How does a small helical protein grip a surface where arginines, histidines and a lysine mingle with acidic groups and aromatic rings? Covering charged groups takes away their water, and the new contacts must repay that cost. This is the problem posed by our target, a bacterial histidine phosphatase family protein, to an 80-residue minibinder.

Target sequence: MLELLVMRHAKSDWDAGTDDHERPLAERGVKAARKVGRFLARAEMVPELVICSTAVRARTTIEFAAEAGDWHCPVEHTRAFYGADPAAVLAEIASRPAPPRLMVVGHEPTWSELVSLLVGGGAVRMATAAVACLELPADDWSAIEPGAGQLVWLVTPKLLQAASA

Starting binder: SHHARMEVENMIEELRKLLEKLERKGKKVTQKDREDFYAMAYHTTEKIDDYEEEGKITAKEEANFLERVFELVRYFAKNV

Backbone model:
Amino acid sequence: MLELLVMRHAKSDWDAGTDDHERPLAERGVKAARKVGRFLARAEMVPELVICSTAVRARTTIEFAAEAGDWHCPVEHTRAFYGADPAAVLAEIASRPAPPRLMVVGHEPTWSELVSLLVGGGAVRMATAAVACLELPADDWSAIEPGAGQLVWLVTPKLLQAASA
Amino acid sequence: SHHARMEVENMIEELRKLLEKLERKGKKVTQKDREDFYAMAYHTTEKIDDYEEEGKITAKEEANFLERVFELVRYFAKNV
């Protein structure tokens, strides 16, 4: 049984005047990333490995989440998650060894389509900095089969904020 | 707001035009072309999210707009 944490990058700053790949997080996005990072630490759901899009907003999301949650797992970056469809994302995951709890960080609309594909359909909404947890019935990332997974939970920064009251 | 809805409609139409252009380009489509298409899709998706968060479109309108963007991206991934 493998666990895949599917995370959309946090809110970005559209008015920064940069190329899309270099577009930074907004301050609200930094706060949301930290909140998610602390939540995963408290829930004992810190990934054993992160594979992250090279886009600045994705890398920065995980930097702040890991700092805030005191995560110690390695973080790898790949351009293959930028401008990718779900099949390309799965191929990248399958091309390398990874531990049983893996997080992937990237972009809409591909990230919600990835979740839907893996669990056998349905419409999934991934807010910025949202994390979906999937259980995949395989022993190896190269053997995962679309449609065989289960969505166990999905959290958003808004939900976490509401729960802390 | 009528302005926000029209702006989103225009962005989706520009994405569709880029899709058609790249489909005609066929096997000559480059990795840069693919990244440009996805960058426009990312921009459109994030603007729709922002407009709903700002109250300029409803959650139902947001869902409908996002589905239209997702359809274009799925078509691109499958056919281009």
């Amino acid at each position: 049984m493998l666990e895949l944490l599917v995370m959309r990058h946090a809110k970005s700053d559209w008015d920064a005047g940069t190329d899309d790949h270099e577009r930074p997080l907004a301050e609200r996005g930094v706060k949301a990333a930290r909140k998610v990072g602390r939540f995963l630490a408290r829930a004992e759901m810190v990934p054993e490995l992160v594979i992250c899009s090279t886009a600045v907003r994705a890398r920065t999301t995980i930097e702040f989440a890991a700092e805030a949650g005191d995560w110690h797992c390695p973080v790898e970056h790949t351009r293959a998650f930028y401008g990718a469809d779900p099949a390309a994302v799965l191929a990248e995951i399958a091309s390398r060894p990874a531990p049983p709890r893996l997080m992937v960080v990237g972009h809409e609309p591909t990230w919600s389509e990835l979740v839907s594909l893996l669990v056998g359909g349905g419409a999934v909404r991934m807010a910025t900095a949202a994390v979906a947890c999937l259980e995949l019935p395989a022993d190896d990332w190269s053997a995962i089969e679309p449609g065989a997974g289960q969505l166990v939970w999905l959290v958003t920064p808004k939900l976490l904020q509401a729960a802390s009251a | 707001s009528h302005h926000a809805r029209m702006e989103v409609e225009n962005m989706i139409e520009e994405l569709r035009k880029l899709l058609e252009k790249l489909e005609r380009k066929g096997k000559k489509v480059t990795q840069k072309d693919r990244e440009d298409f996805y960058a426009m899709a990312y921009h459109t998706t994030e603007k729709i999210d922002d407009y709903e968060e700002e109250g300029k479109i409803t959650a139902k309108e947001e869902a409908n707009f996002l589905e239209r963007v997702f359809e274009l991206v799925r078509y691109f991934a499958k056919n281009v």

All structures and outcomes here come from computation, with nothing measured at the bench. Each candidate changes the binder and is compared with the baseline, the best design so far.

What happens with Y42A/E62Q? On helix 2, Y42 lies against target Y82, H107 and E108 and hydrogen-bonds to the G83 backbone; on helix 3, E62 pairs with target R125.

Prediction: The candidate is less likely to bind. Both new residues only graze the target. Lost ring contacts, the lost salt bridge or both could be responsible.

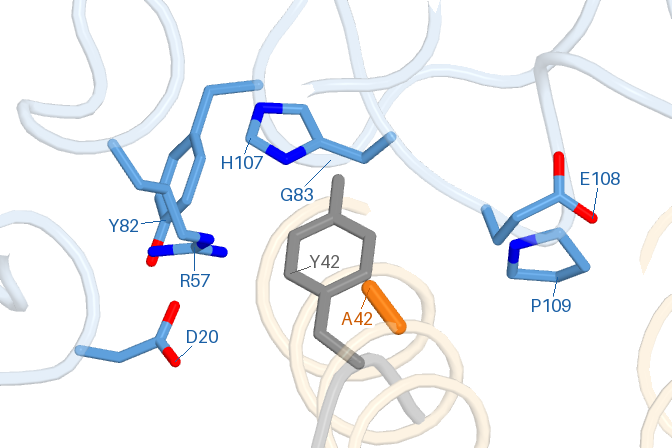
Y42A near Y82, H107 and E108, with the old side chain gray, the new one orange and target residues blue. Dashes in these pictures mark polar contacts in a single prediction; the description keeps to bonds found in a majority of the models.

What about E46F/A63L? E46, on helix 2, hydrogen-bonds to target S12 and pairs with R23 and R57, while A63 brushes target R125.

Prediction: Binding is far less likely, by the model. F46 rests on target K11 and W14, and L63 remains peripheral. Plausibly a ring cannot replace a carboxylate between arginines, though the changes are not separated.

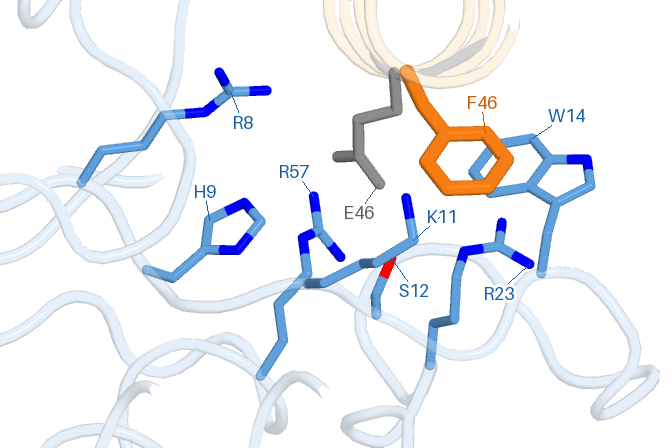
E46F among target K11, S12, W14, R23 and R57.

How does Y42S fare alone, putting a small hydroxyl where the ring meets target Y82, H107 and E108?

Prediction: It is less likely to bind. S42 hydrogen-bonds to the target's E108 backbone, which apparently does not repay the loss of tyrosine's contacts.

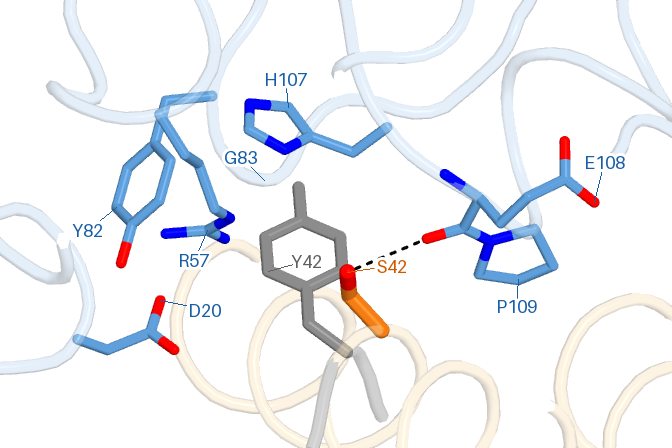
Y42S beside target Y82, H107 and E108.

Does length matter at helix 2's D49, which forms a salt bridge with target R8? Consider D49E.

Prediction: The model finds this more likely to bind, and D49E enters the baseline. E49 keeps the same partner, while binder E53 loses its bridge to target K11. The extra methylene may improve the pairing geometry.

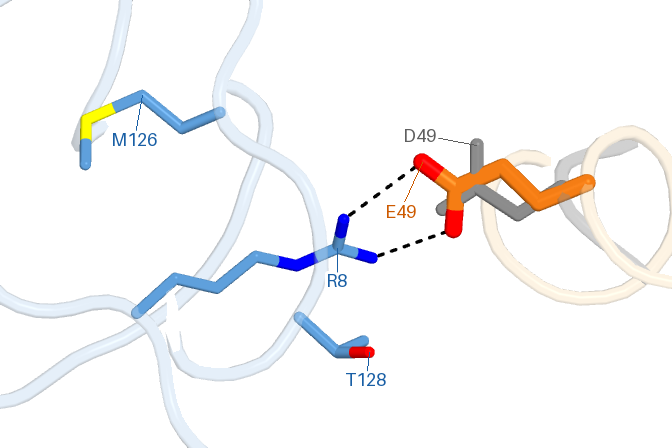
D49E with target R8, M126 and T128.

What does K47R do, at a helix 2 position that only skims target W14?

Prediction: Binding is about as likely as before, so K47 stays. Arginine makes equally little contact, which probably explains the indifference.

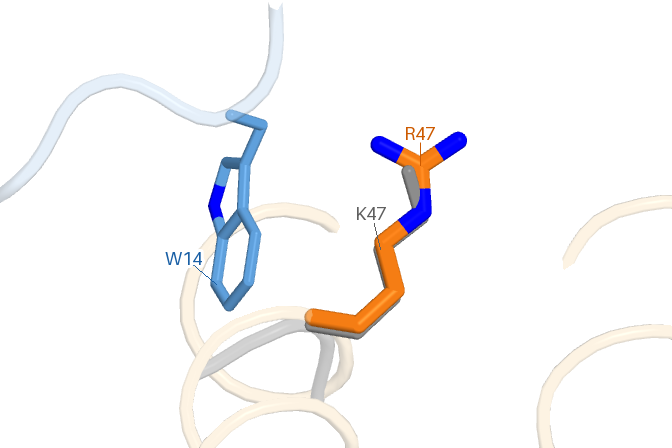
K47R next to target W14.

Suppose a charge is reversed with E35K. What follows, given that this helix 2 glutamate pairs with target R79 and leans on Y82?

Prediction: The candidate is far less likely to bind. K35 puts a positive charge near target R79, presumably turning attraction into repulsion.

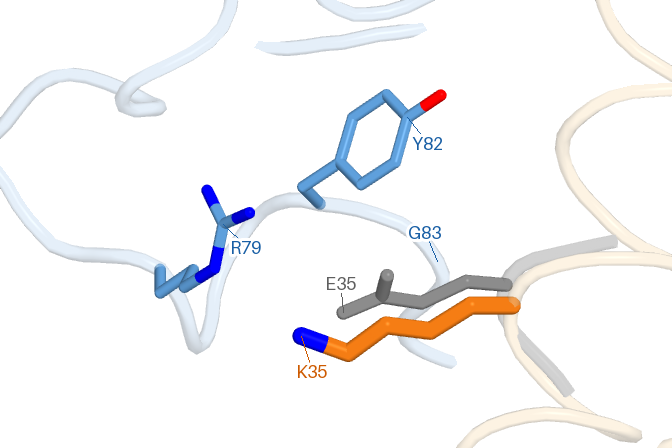
E35K facing target R79 and Y82.

And Y42N/A77S? It replaces the ring against target Y82, H107 and E108, along with a helix 3 alanine against target D85.

Prediction: By the model, binding becomes far less likely. N42 hydrogen-bonds to target R57 and the E108 backbone, while S77 scarcely reaches D85. The new bonds seem not to offset the packing lost at the two positions.

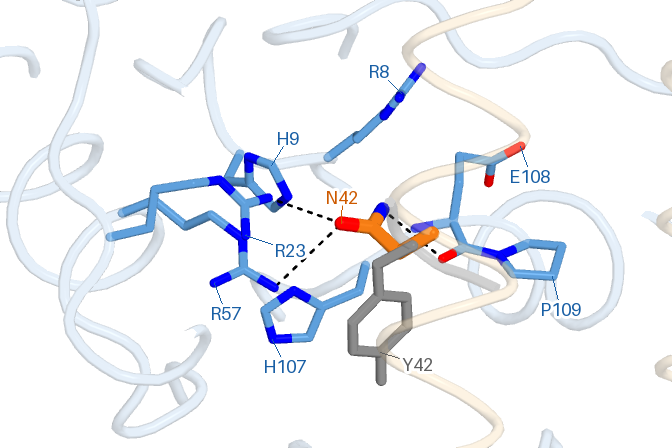
Y42N near target R57, H107 and E108.

On helix 2, A39 sits against target D20 and H43 against target W14. What comes of A39N/H43R?

Prediction: This pair is less likely to bind. Both contacts persist, and N39 adds a hydrogen bond to target Y82, so the contacts leave the decline unexplained.

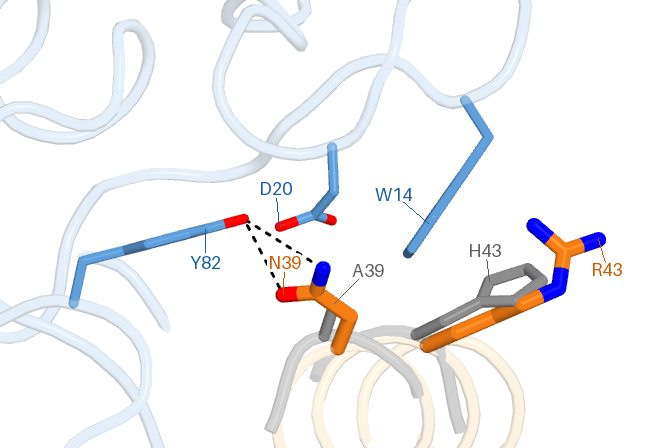
A39N and H43R with target W14, D20 and Y82.

F70, on helix 3, covers target P109. What if F70A removes the ring?

Prediction: The likelihood of binding hardly moves, and the baseline stands. A70 only grazes target P109 and E113, suggesting that the ring contributes little here.

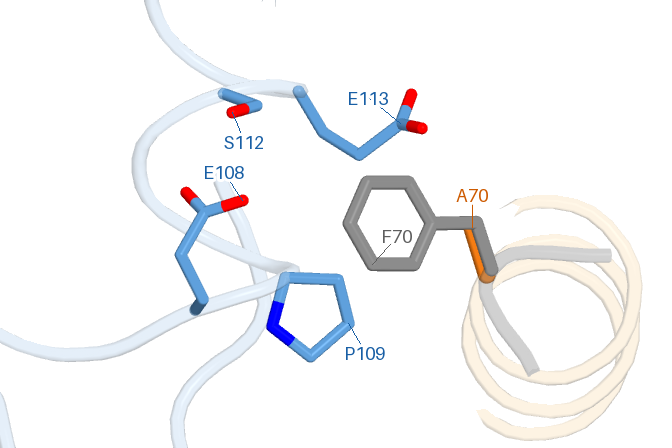
F70A beside target P109 and E113.

How about Y42F/E53W? It removes the hydroxyl from Y42, which bonds to the target's G83 backbone, and the helix 2 acid paired with target R28.

Prediction: The model rates it less likely to bind. F42 keeps the ring contacts without the hydrogen bond, and W53 lies against R28 without a salt bridge. Either loss may matter, despite new bridges from binder E46 and D50.

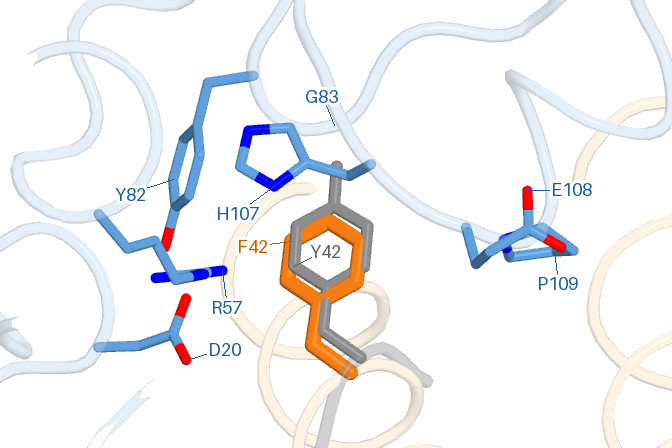
Y42F among target Y82, G83, H107 and E108.

What does A39N do by itself, where alanine meets target D20?

Prediction: It leaves the design less likely to bind. N39 still touches D20 and hydrogen-bonds to target Y82. Perhaps the amide is costly to bury here; this change could account for the A39N/H43R result.

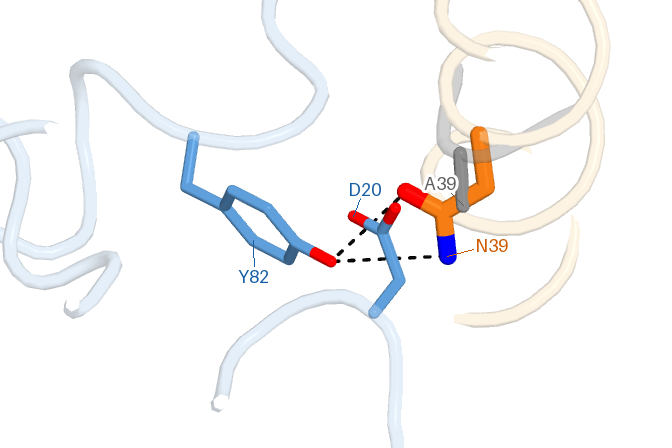
A39N with target D20 and Y82.

On helix 3, F70 rests on target P109 and R74 pairs with target E113. What is the effect of F70S/R74T?

Prediction: The candidate is about equally likely to bind and is not adopted. S70 hydrogen-bonds to E113, which T74 hardly reaches. The new bond may compensate, or the old contacts may matter little.

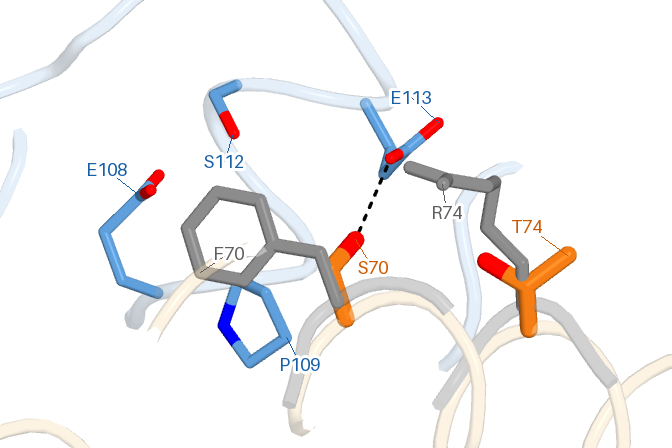
F70S and R74T near target P109 and E113.

Where does E35K/H43K lead, when E35 engages target R79 and Y82, and H43 lies on target W14?

Prediction: Binding is far less likely. The lysines keep the contacts with Y82 and W14, but the R79 salt bridge disappears. Given its effect alone, E35K is probably sufficient to explain this.

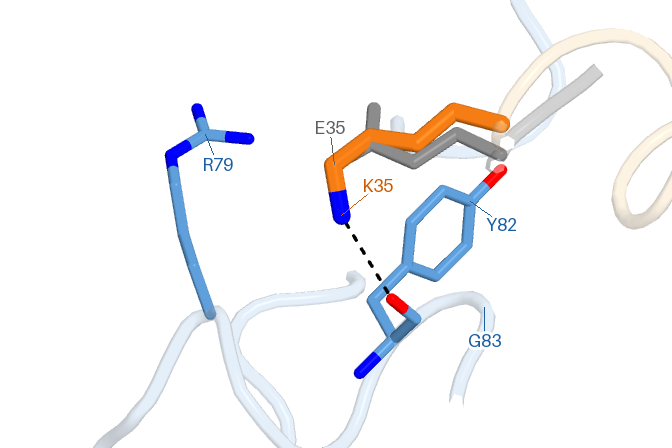
E35K beside target R79, Y82 and G83.

What of Y42E/T45I? Y42 contacts target Y82, G83, H107 and E108, while T45, a helical turn away, only brushes target R8, E108 and P109.

Prediction: This candidate is more likely to bind, and both changes join the baseline. E42 pairs with target R57, hydrogen-bonds to H9 and lies against H107, although it approaches the like charge of D20. I45 settles on target P109, as do binder Y38 and A41. Charge pairing and nonpolar packing may both help, but neither change is tested alone.

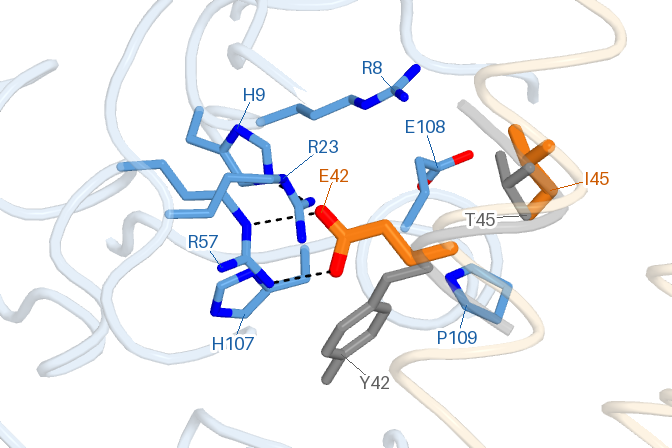
Y42E and T45I among target H9, R57, H107 and P109.

Binder A41 now touches target P109, and F70 spans target P109, S112, E113 and R125. How does A41M/F70W fare?

Prediction: It is far less likely to bind, by the model. Both larger residues still meet P109, but binder R74 loses its bridge to E113 and A39 leaves target D20. The added bulk may shift how the helices sit.

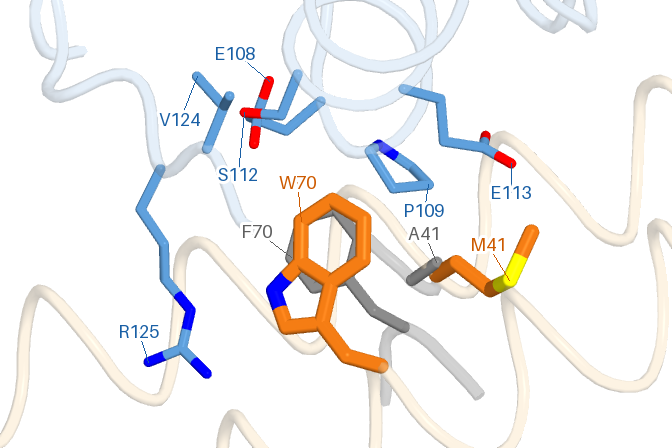
A41M and F70W with target P109, S112, E113 and R125.

What happens when E53M replaces the acid paired with target R28?

Prediction: Binding is neither more nor less likely, and E53 remains. Methionine lies along R28, suggesting that this salt bridge is replaceable.

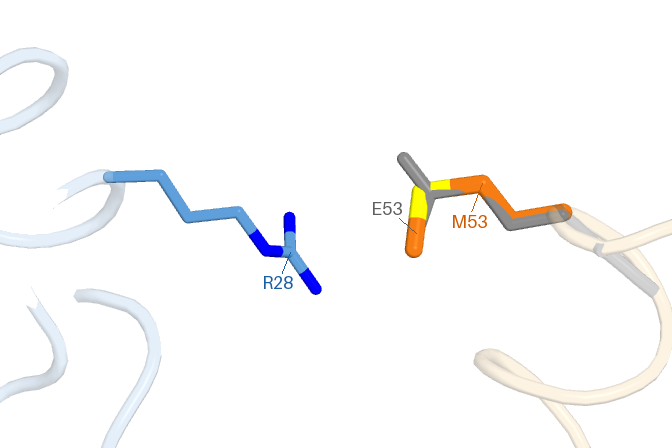
E53M next to target R28.

And Y38F/E42D? On helix 2, Y38 covers target G83, A84, D85 and P109, while E42 engages target H9, R57 and H107.

Prediction: The model makes binding less likely. F38 keeps the same neighbors. D42 pairs with target R23 and R57 but loses H9 and H107, so shorter reach may be the cause, though the missing hydroxyl at 38 cannot be excluded.

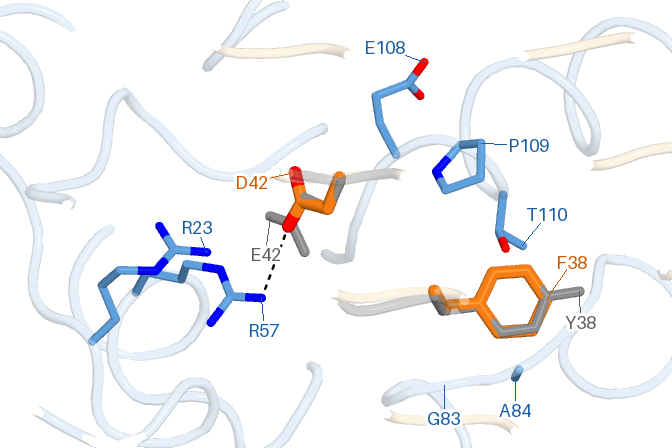
Y38F and E42D near target R23, R57, G83 and P109.

What does H43R do alone, where histidine lies against target W14?

Prediction: It is about as likely to bind as the baseline, which keeps H43. Arginine also rests on W14, so either side chain appears to serve.

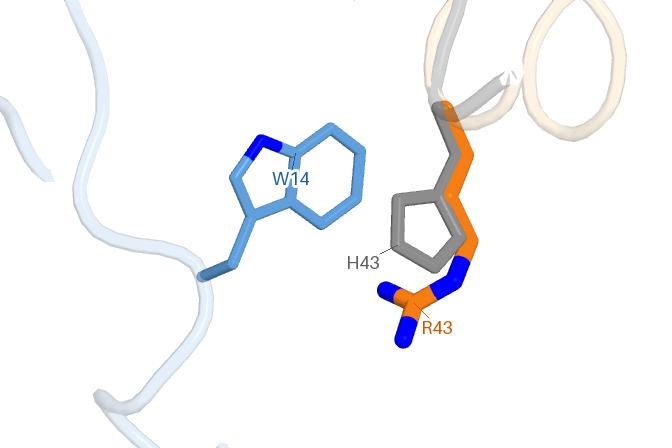
H43R beside target W14.

The best design carries Y42E/T45I/D49E and is, by the model, far more likely to bind than the starting binder.

Final binder: SHHARMEVENMIEELRKLLEKLERKGKKVTQKDREDFYAMAEHTIEKIEDYEEEGKITAKEEANFLERVFELVRYFAKNV

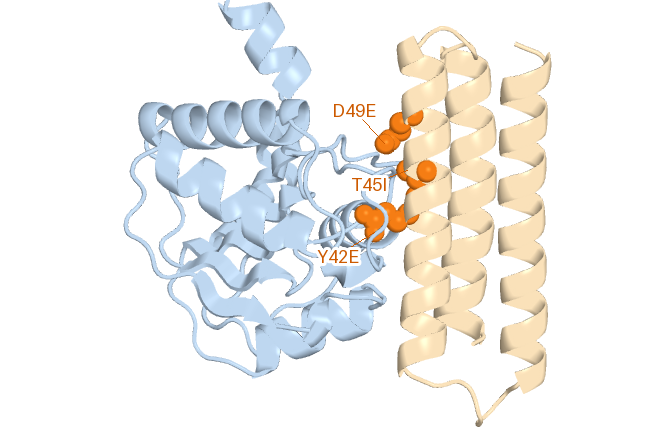
The final complex, with the target pale blue, the binder pale orange and the Y42E, T45I and D49E side chains as orange spheres.

So what does this target want? The predictions favor an acidic face on binder helix 2: E35 for target R79, E42 for R57 and the nearby histidines, E46 for R8 and K11 in the final complex, and glutamate over aspartate at 49 for R8. The support for E42 comes in combination with I45, which joins binder Y38 and A41 around target P109.

The model is more permissive at binder 43 and 47, which accept arginine, at 53, which accepts methionine, and at 70 and 74, which accept smaller residues. It favors keeping alanine at 39 and avoiding lysine at 35 or a small neutral residue at 42. On the evidence of paired changes, it also disfavors an aromatic ring at 46 and added bulk at 41 and 70 together.